# Editing a nanobody against a Cyanophyceae SRPBCC domain-containing protein

The target was an SRPBCC domain-containing protein from Cyanophyceae.

Target sequence: MPSLYVEIEIDAPRSAVWQALLNKQDWLRWNTFLYDRDPVQPFEQGKMVWLSLKRVSREEETEFQPTITLLQPEVCLQWLSSAPGFRNEHVFELLDIGKRTKYIHRENFSGPLTRLFFPFIRQDEQQGLRRMAQELKQYVERS

Starting nanobody, numbered sequentially rather than by an antibody scheme: QVQLVESGGGLVQPGRSLRLSCAASGYISGYYILAWYRQAPGKQRELVASIFRNDSTYYADSVKGRFTISRDNGKNTVYLQMNSLKPEDTAVYYCNVNIPSYWGQGTQVTVSS

Backbone model:
Amino acid sequence: MPSLYVEIEIDAPRSAVWQALLNKQDWLRWNTFLYDRDPVQPFEQGKMVWLSLKRVSREEETEFQPTITLLQPEVCLQWLSSAPGFRNEHVFELLDIGKRTKYIHRENFSGPLTRLFFPFIRQDEQQGLRRMAQELKQYVERS
Amino acid sequence: QVQLVESGGGLVQPGRSLRLSCAASGYISGYYILAWYRQAPGKQRELVASIFRNDSTYYADSVKGRFTISRDNGKNTVYLQMNSLKPEDTAVYYCNVNIPSYWGQGTQVTVSS
């Protein structure tokens, strides 16, 4: 089961990192990987949100509507997108490491078409995950 | 949100050809995987063909050599040229843009004498 992974330490408490992550209506201020398309629908477990993404900064946005599968305040945000034969799951985790936060973003892929499809997105998707992590760090640490 | 509309289905005799079109309401160039799936009555939906962002293609074994997937990014349209049609090709055909995923409503293809 292939996955993508990024982690970074952020010099801020989990509450500050969590607030920046969860306030998707404000992502335009810092996030060049993910964009909010429906600011009136907050993250809620069991609900869909309407987002778009750019894997690389010069490409056009592509829209998606993942379902929030787990929402644990200051700890974990998880969502799922499905297609026949191919599922992808984003997991955002925050760990308290003293006065700092470890931010972890994992993307898991599953289904019988994964070996066919994953190679075509792997490199650019990883770039997007890294870019978002760095942008989150920069945004939160400047507050 | 992207809407996908399939067209070009119909009733044809074995050995004939059809060309399916899938018109998208938005840009398809950002999607890494464009695909056609099909679903025959009582069967699971199966992948028929994919075209990837780098223009490489994939075909299910049952359609190799007979079907060709293509795209026109300027018209935001995906095509499936289906040649040498057989009765077992009878199904509803669905267009899909994947990662993220959107579906059309499907177009019926029926191959019978």
């Amino acid at each position: 089961m292939p996955s993508l992974y990024v982690e970074i330490e952020i010099d801020a408490p989990r509450s500050a990192v969590w607030q920046a992550l969860l306030n998707k209506q404000d992502w335009l201020r810092w996030n060049t990987f993910l964009y909010d398309r429906d600011p009136v629908q907050p993250f809620e477990q069991g609900k869909m949100v309407w987002l778009s993404l750019k894997r690389v900064s010069r490409e056009e946005e592509t829209e998606f509507q993942p379902t929030i599968t787990l929402l644990q305040p200051e700890v974990c945000l998880q969502w799922l997108s499905s297609a026949p034969g191919f599922r992808n799951e984003h997991v955002f985790e925050l760990l308290d490491i003293g006065k700092r936060t470890k931010y972890i973003h994992r993307e898991n892929f599953s289904g019988p078409l994964t070996r066919l499809f994953f190679p075509f997105i792997r490199q650019d998707e990883q770039q997007g995950l890294r870019r978002m992590a760095q942008e989150l760090k920069q945004y939160v640490e400047r507050s | 949100q992207v809407q996908l509309v399939e067209s070009g289905g119909g009733l044809v005799q074995p050995g004939r050809s059809l060309r399916l079109s899938c018109a998208a309401s938005g840009y398809i160039s950002g999607y890494y995987i464009l695909a056609w799936y099909r679903q025959a009555p009582g069967k699971q939906r199966e992948l028929v063909a994919s075209i990837f962002r780098n223009d490489s293609t994939y075909y299910a074994d049952s359609v190799k050599g007979r079907f060709t997937i293509s795209r026109d990014n300027g018209k935001n349209t995906v095509y499936l040229q289906m040649n040498s049609l057989k009765p077992e090709d009878t199904a509803v055909y669905y267009c899909n843009v994947n990662i993220p995923s959107y579906w059309g409503q499907g177009t019926q293809v029926t191959v019978s004498s």

All structures and binding outcomes here were computed, and none was checked by experiment.

Round 1. On a quick pass, Asn54 to Asp seemed to hurt predicted binding badly. In the parent, here the starting design, this CDR2 residue rested against target Phe120. The variant could not be placed reliably, but a charge beside an aromatic ring may have been costlier than a neutral amide.

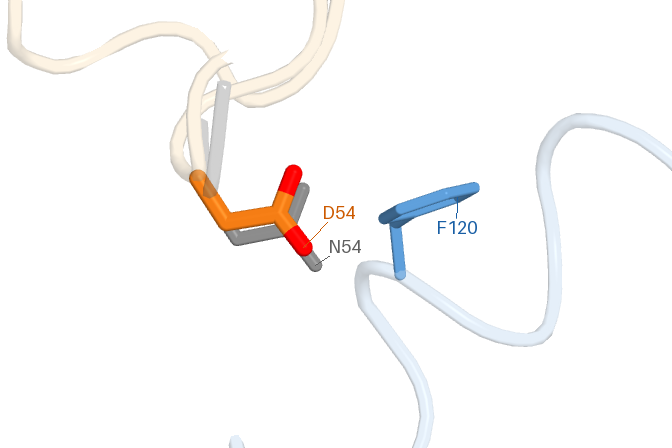
Asn54 to Asp beside target Phe120, with the old side chain gray, the new one orange and target residues blue. Here and below, any dashes link polar atoms that lie close in one sampled model; a bond that most other predictions lack is treated as absent in the text.

Round 2. By the prediction, Tyr32 to Leu with Arg53 to Gln likely diminished binding greatly. In CDR1, Tyr32 had lain against target Arg55, Ile121 and Asp124 and hydrogen-bonded to Glu59 and Asp124, while CDR2's Arg53 formed a salt bridge with target Glu59. No dependable pose emerged. Removing both partners of this acidic patch was a plausible cause, though their shares could not be separated.

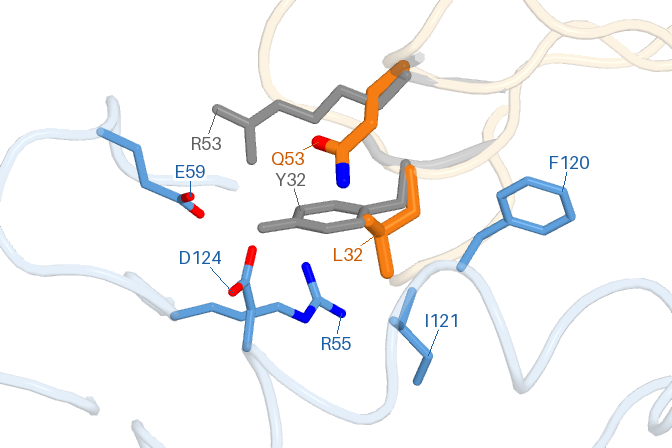
Tyr32 to Leu and Arg53 to Gln, overlaid on the parent's pose, near target Arg55, Glu59 and Asp124.

Round 3. For Ser56 to Lys with Ile99 to Val, the computed call was worse. Ser56 in CDR2 had only grazed target Phe120, whereas Ile99 in CDR3 packed against target Phe86 and Ile121 and made a backbone hydrogen bond to Arg55. Valine may have underfilled that hydrophobic site, but the pose was uncertain and the lysine could also have contributed.

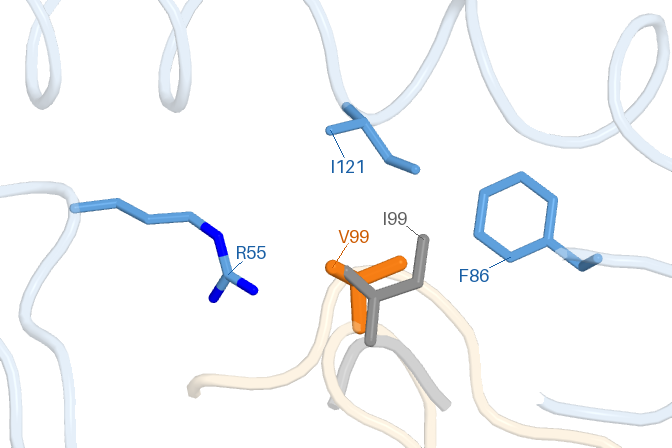
Ile99 to Val among target Arg55, Phe86 and Ile121.

Round 4. The Asn54 to Phe variant was compared with the parent, and its predicted binding was judged far worse. A ring next to target Phe120 might have offered stacking, yet no convincing complex formed. Perhaps the loop, in this pose, could take added bulk no better than charge.

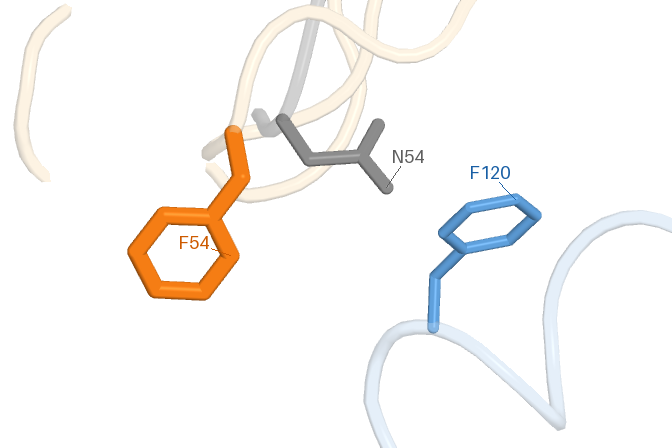
Asn54 to Phe beside target Phe120.

Round 5. With Phe52 to Gln and Ile99 to Val, the modelled grip was far looser than before. Phe52 in CDR2 had covered Leu116, Phe117 and Phe120 on a target helix, a greasy surface poorly suited to an amide. The variant had no trustworthy pose, and with CDR3 also trimmed, glutamine could not take all the blame.

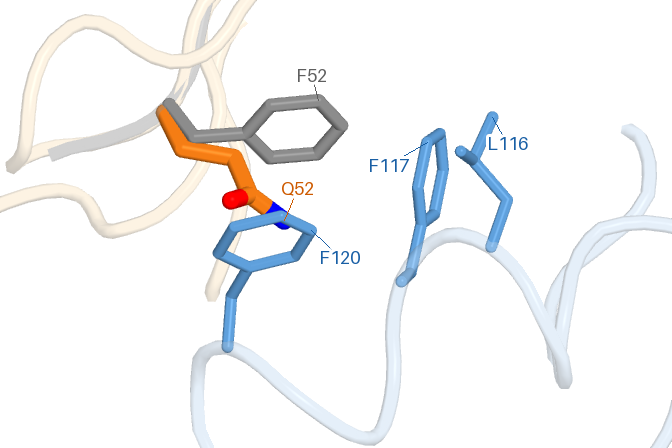
Phe52 to Gln, overlaid on the parent's pose, against target Leu116, Phe117 and Phe120.

Round 6. Relative to the parent, Ile99 to Phe strengthened the predicted association. The residue kept its backbone bond to target Arg55 and its packing with Phe86 and Ile121, and now also pressed against Arg55, Asn88, Phe109 and Glu125. The ring apparently filled space that isoleucine had left empty, outweighing a lost contact between binder Pro100 and target Glu63. This variant became the parent.

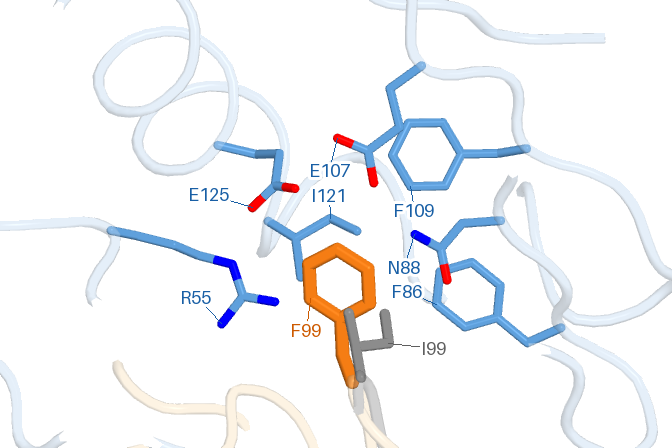
Ile99 to Phe among target Arg55, Phe86, Asn88, Phe109, Ile121 and Glu125.

Round 7. A quick look at Asn54 to Asp on the new parent suggested a large loss in predicted binding. Aspartate still met target Phe120 as asparagine had, although binder Ser56 lost touch with that ring. So small a structural change pointed, tentatively, to the cost of holding a carboxylate against a nonpolar surface.

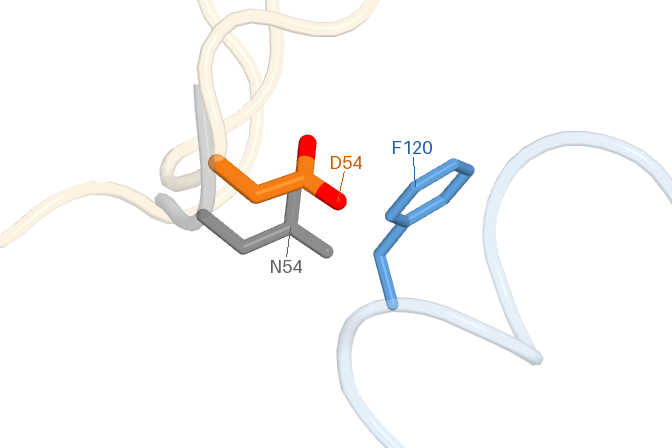
Asn54 to Asp in the Phe99 nanobody, next to target Phe120.

Round 8. From what the model said, Phe52 to Asp with Phe99 to Tyr likely reduced binding severely. The variant's position was unresolved. In the parent's pose, aspartate would have faced the target's hydrophobic helix, and tyrosine would have pushed a hydroxyl into the site around target Phe86 and Ile121. Either could have been costly.

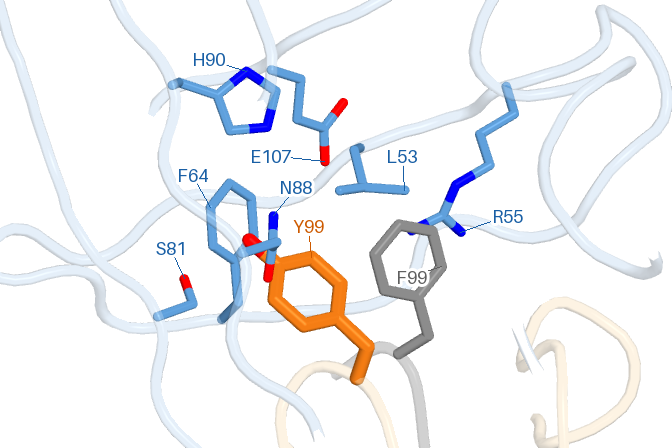
Phe99 to Tyr, overlaid on the parent's pose, near target Arg55, Phe64, Asn88 and Glu107.

Round 9. Ile33 to Thr with Phe52 to Lys drew a computed verdict of far worse. Both original residues, in CDR1 and CDR2 respectively, had leaned on target Phe117, and the variant found no reliable placement. Every polar replacement of binder Phe52 had now accompanied a large loss, consistent with a need for hydrophobic cover, though each came with a second edit.

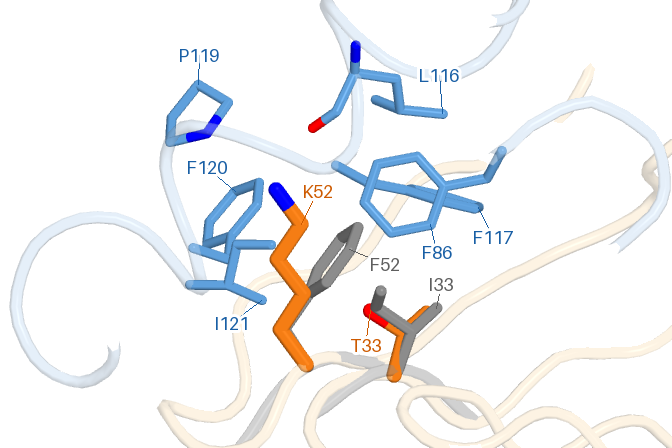
Ile33 to Thr and Phe52 to Lys, overlaid on the parent's pose, near target Leu116, Phe117 and Phe120.

Round 10. The variant carrying Tyr32 to Arg and Ile33 to Val was judged far worse than the parent in predicted binding. Valine still reached target Phe117, and arginine kept tyrosine's packing partners while forming salt bridges to target Glu59 and Asp124. However, it also brought positive charge close to target Arg55, and binder Ser56 slipped off target Phe120. Repulsion may have outweighed the bridges, although the smaller valine could not be excluded.

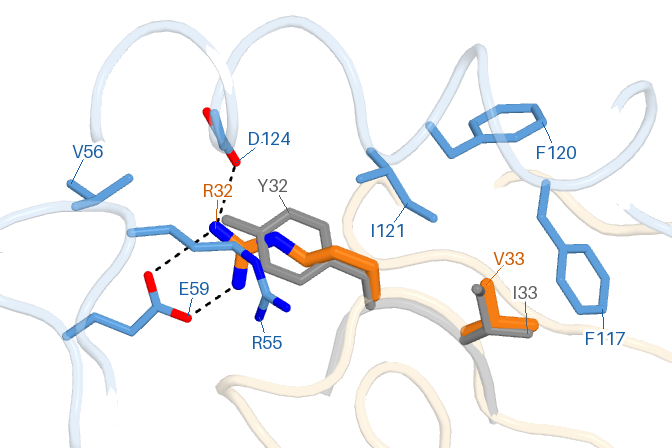
Tyr32 to Arg and Ile33 to Val near target Arg55, Glu59, Phe117 and Asp124.

Round 11. After Tyr27 to Gln, the modelled grip was about as tight as before. Either side chain at this CDR1 position lay against target Glu60, suggesting that the contact did not require a ring. The edit was not kept.

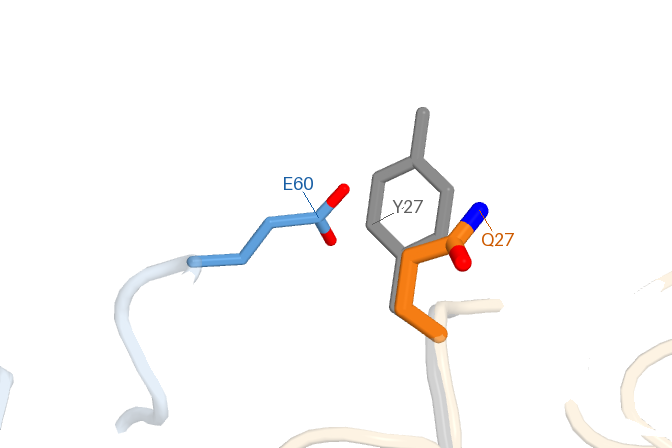
Tyr27 to Gln beside target Glu60.

Round 12. Relative to the parent, Phe99 to Ile with Pro100 to Phe strengthened the computed association. Proline had sat on target Thr62 and Phe64, whereas Phe100 lay along target Ser81, Ser82, Ala83, Phe86, Arg87 and Asn88. The restored Ile99 touched target Phe86 and Phe117, without the backbone bond to Arg55. Framework Tyr37 and Arg45 gained contact with target Pro84, and binder Asn98 hydrogen-bonded to target Thr62. In exchange, binder Tyr31, Arg53 and Asn54 drew away from target Thr62, Glu59 and Phe120, respectively. The nanobody seemed to have resettled around a new aromatic anchor on the strands, and both edits were carried forward.

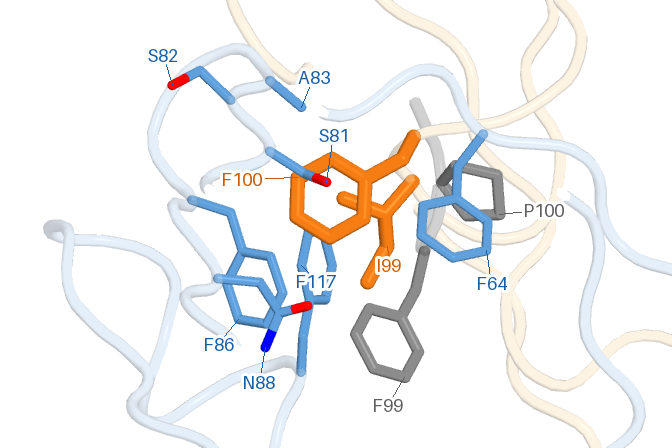
Phe99 to Ile and Pro100 to Phe among target Phe64, Ser81, Ala83, Phe86, Asn88 and Phe117.

Round 13. At a glance, Phe100 to Gln seemed to hurt predicted binding. Glutamine left the surface around target Ala83 and Phe86 and merely brushed Thr62 and Glu63. Some contacts appeared elsewhere, but binder Leu47 and Phe52 lost target Phe117, and binder Arg53 lost the salt bridge it now made with target Asp124. This single edit supported the idea that the ring held the wider interface in place.

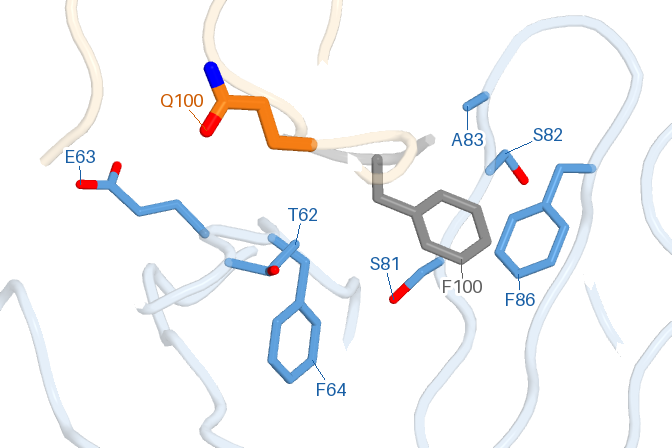
Phe100 to Gln near target Thr62, Glu63, Ala83 and Phe86.

Round 14. According to the model, Ser101 to Phe likely had little effect on binding. This CDR3 serine had hydrogen-bonded to the backbone of target Glu63. Phenylalanine instead spread over target Glu63, Phe64 and Gln65, while binder Tyr27 gained a backbone bond to target Glu60. The gains and the loss presumably cancelled, and the parent stayed.

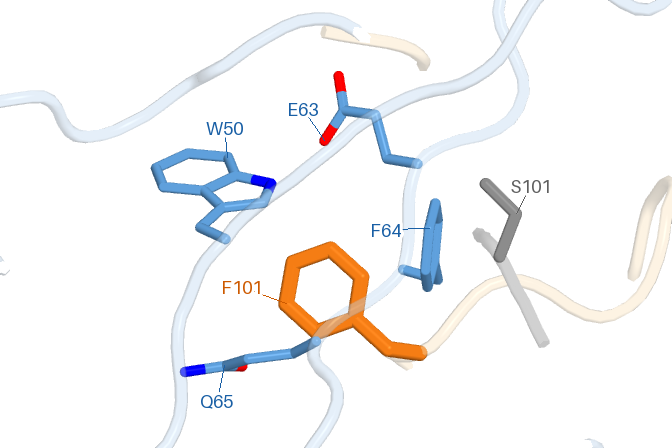
Ser101 to Phe, with the parent overlaid on the new pose, near target Trp50, Glu63, Phe64 and Gln65.

Round 15. For Asn54 to Asp with Tyr102 to Met, the predicted call was better. Tyr102 in CDR3 had rested on target Glu63, while methionine only skimmed Trp50 and Gln65. Binder Ser101 lost its bond to target Glu63, but the backbones of binder Tyr27 and Gly30 gained hydrogen bonds to target Glu60, so the benefit may have been indirect. Position 54 now hardly met target Phe120 with either side chain, which could explain why a previously damaging aspartate was tolerated. Neither edit could be credited alone, and both entered the parent.

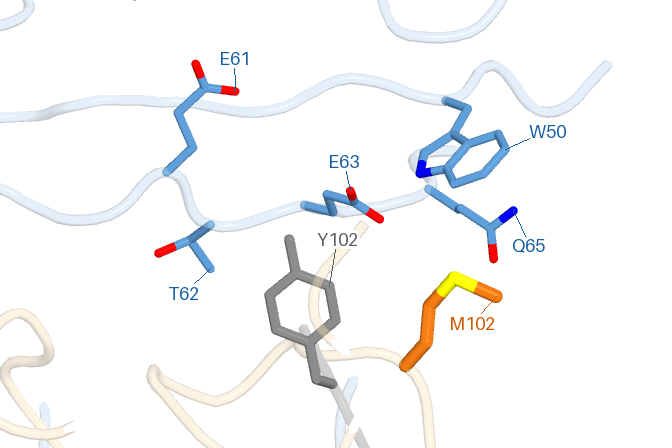
Tyr102 to Met near target Trp50, Glu63 and Gln65.

Round 16. Set against the parent, the Phe52 to Trp variant was judged far worse in computed binding. Tryptophan covered the same target Leu116, Phe117 and Phe120, and the only contact lost was the packing of binder Tyr27 against target Glu60. The contacts did not explain so large a drop, but hydrophobicity alone appeared insufficient here.

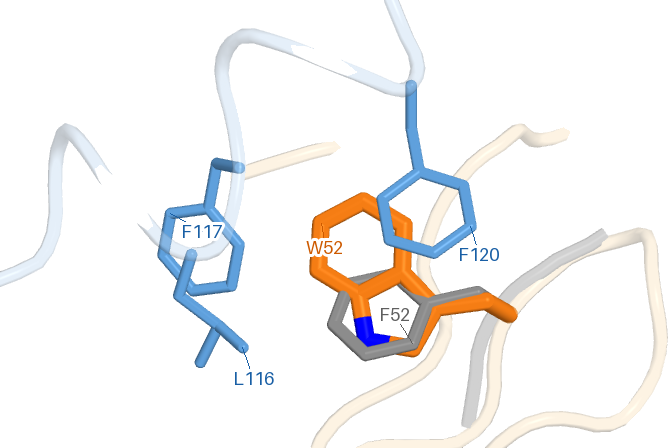
Phe52 to Trp against target Leu116, Phe117 and Phe120.

Round 17. With Gly30 to Ile and Tyr32 to Met, the expected grip was looser than before. Isoleucine traded glycine's backbone bond to target Glu60 for packing against Glu59 and Glu60. Methionine retained target Arg55 and Ile121 but gave up Glu59 and Asp124. Binder Tyr31 gained a bond to target Glu60, while binder Tyr27 and Asn98 lost theirs to target Glu60 and Glu59. Together, the nonpolar replacements probably disturbed the hydrogen bonding around this acidic loop.

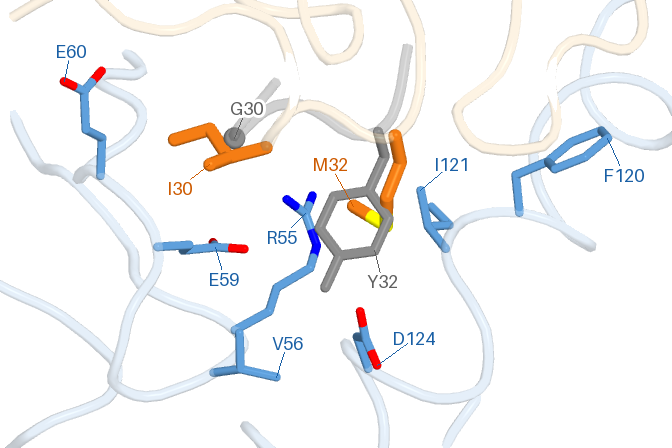
Gly30 to Ile and Tyr32 to Met near target Arg55, Glu59, Glu60, Ile121 and Asp124.

Round 18. Relative to the parent, Gly30 to Asp with Ile33 to Gly greatly weakened the predicted association. There was no credible pose to inspect. Aspartate may have been repelled by target Glu60, while glycine removed the side chain that had covered target Phe117 and may have loosened CDR1.

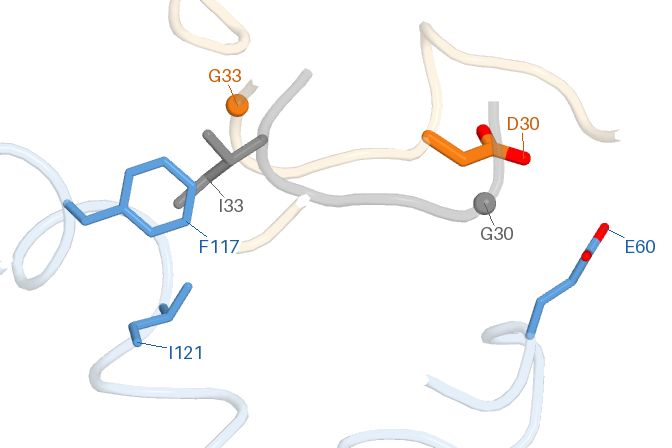
Gly30 to Asp and Ile33 to Gly near target Glu60, Phe117 and Ile121.

The best design came from round 15. It had a confidently modelled interface and far better predicted binding than the start. It carried Asn54 to Asp, Pro100 to Phe and Tyr102 to Met, position 99 having returned to isoleucine.

Final sequence: QVQLVESGGGLVQPGRSLRLSCAASGYISGYYILAWYRQAPGKQRELVASIFRDDSTYYADSVKGRFTISRDNGKNTVYLQMNSLKPEDTAVYYCNVNIFSMWGQGTQVTVSS

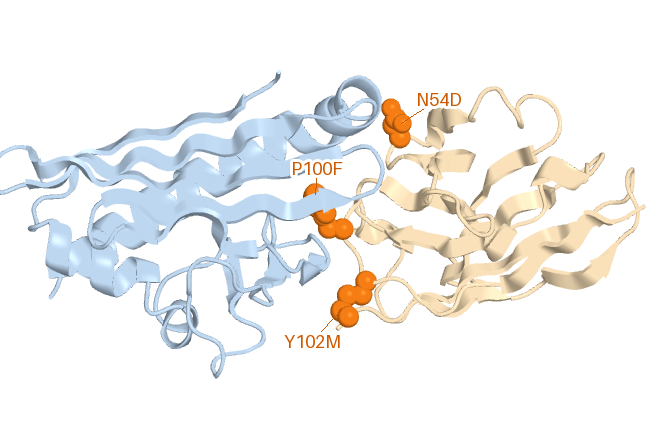
The final complex, with the target pale blue, the binder pale orange and side chains that differ from the start as orange spheres.

The predictions favored hydrophobic cover on two parts of this target. On the helix bearing Leu116, Phe117 and Phe120, that meant binder Phe52, supported by Ile33, Leu47 and Tyr58. On the strands around target Phe86, it meant a CDR3 phenylalanine, best at position 100 beside Ile99, with framework Tyr37, Arg45 and Trp103 against target Pro84. The target's acidic Glu59, Glu60 and Asp124 were best met by polar partners: binder Tyr32, Arg53 and Asn98, and the backbone at Tyr27 and Gly30.

The predictions disfavored tryptophan at binder position 52 and glutamine at 100. On the weaker evidence of paired edits, they also argued against polar residues at 52, smaller side chains than isoleucine at 33 or 99, and replacing Gly30 or Tyr32, including with a positive charge near target Arg55. Binder positions 27 and 101 each tolerated the substitution tried. Aspartate at 54 was acceptable only in a design where it sat almost clear of target Phe120, so an edit's predicted value could change once the pose had shifted.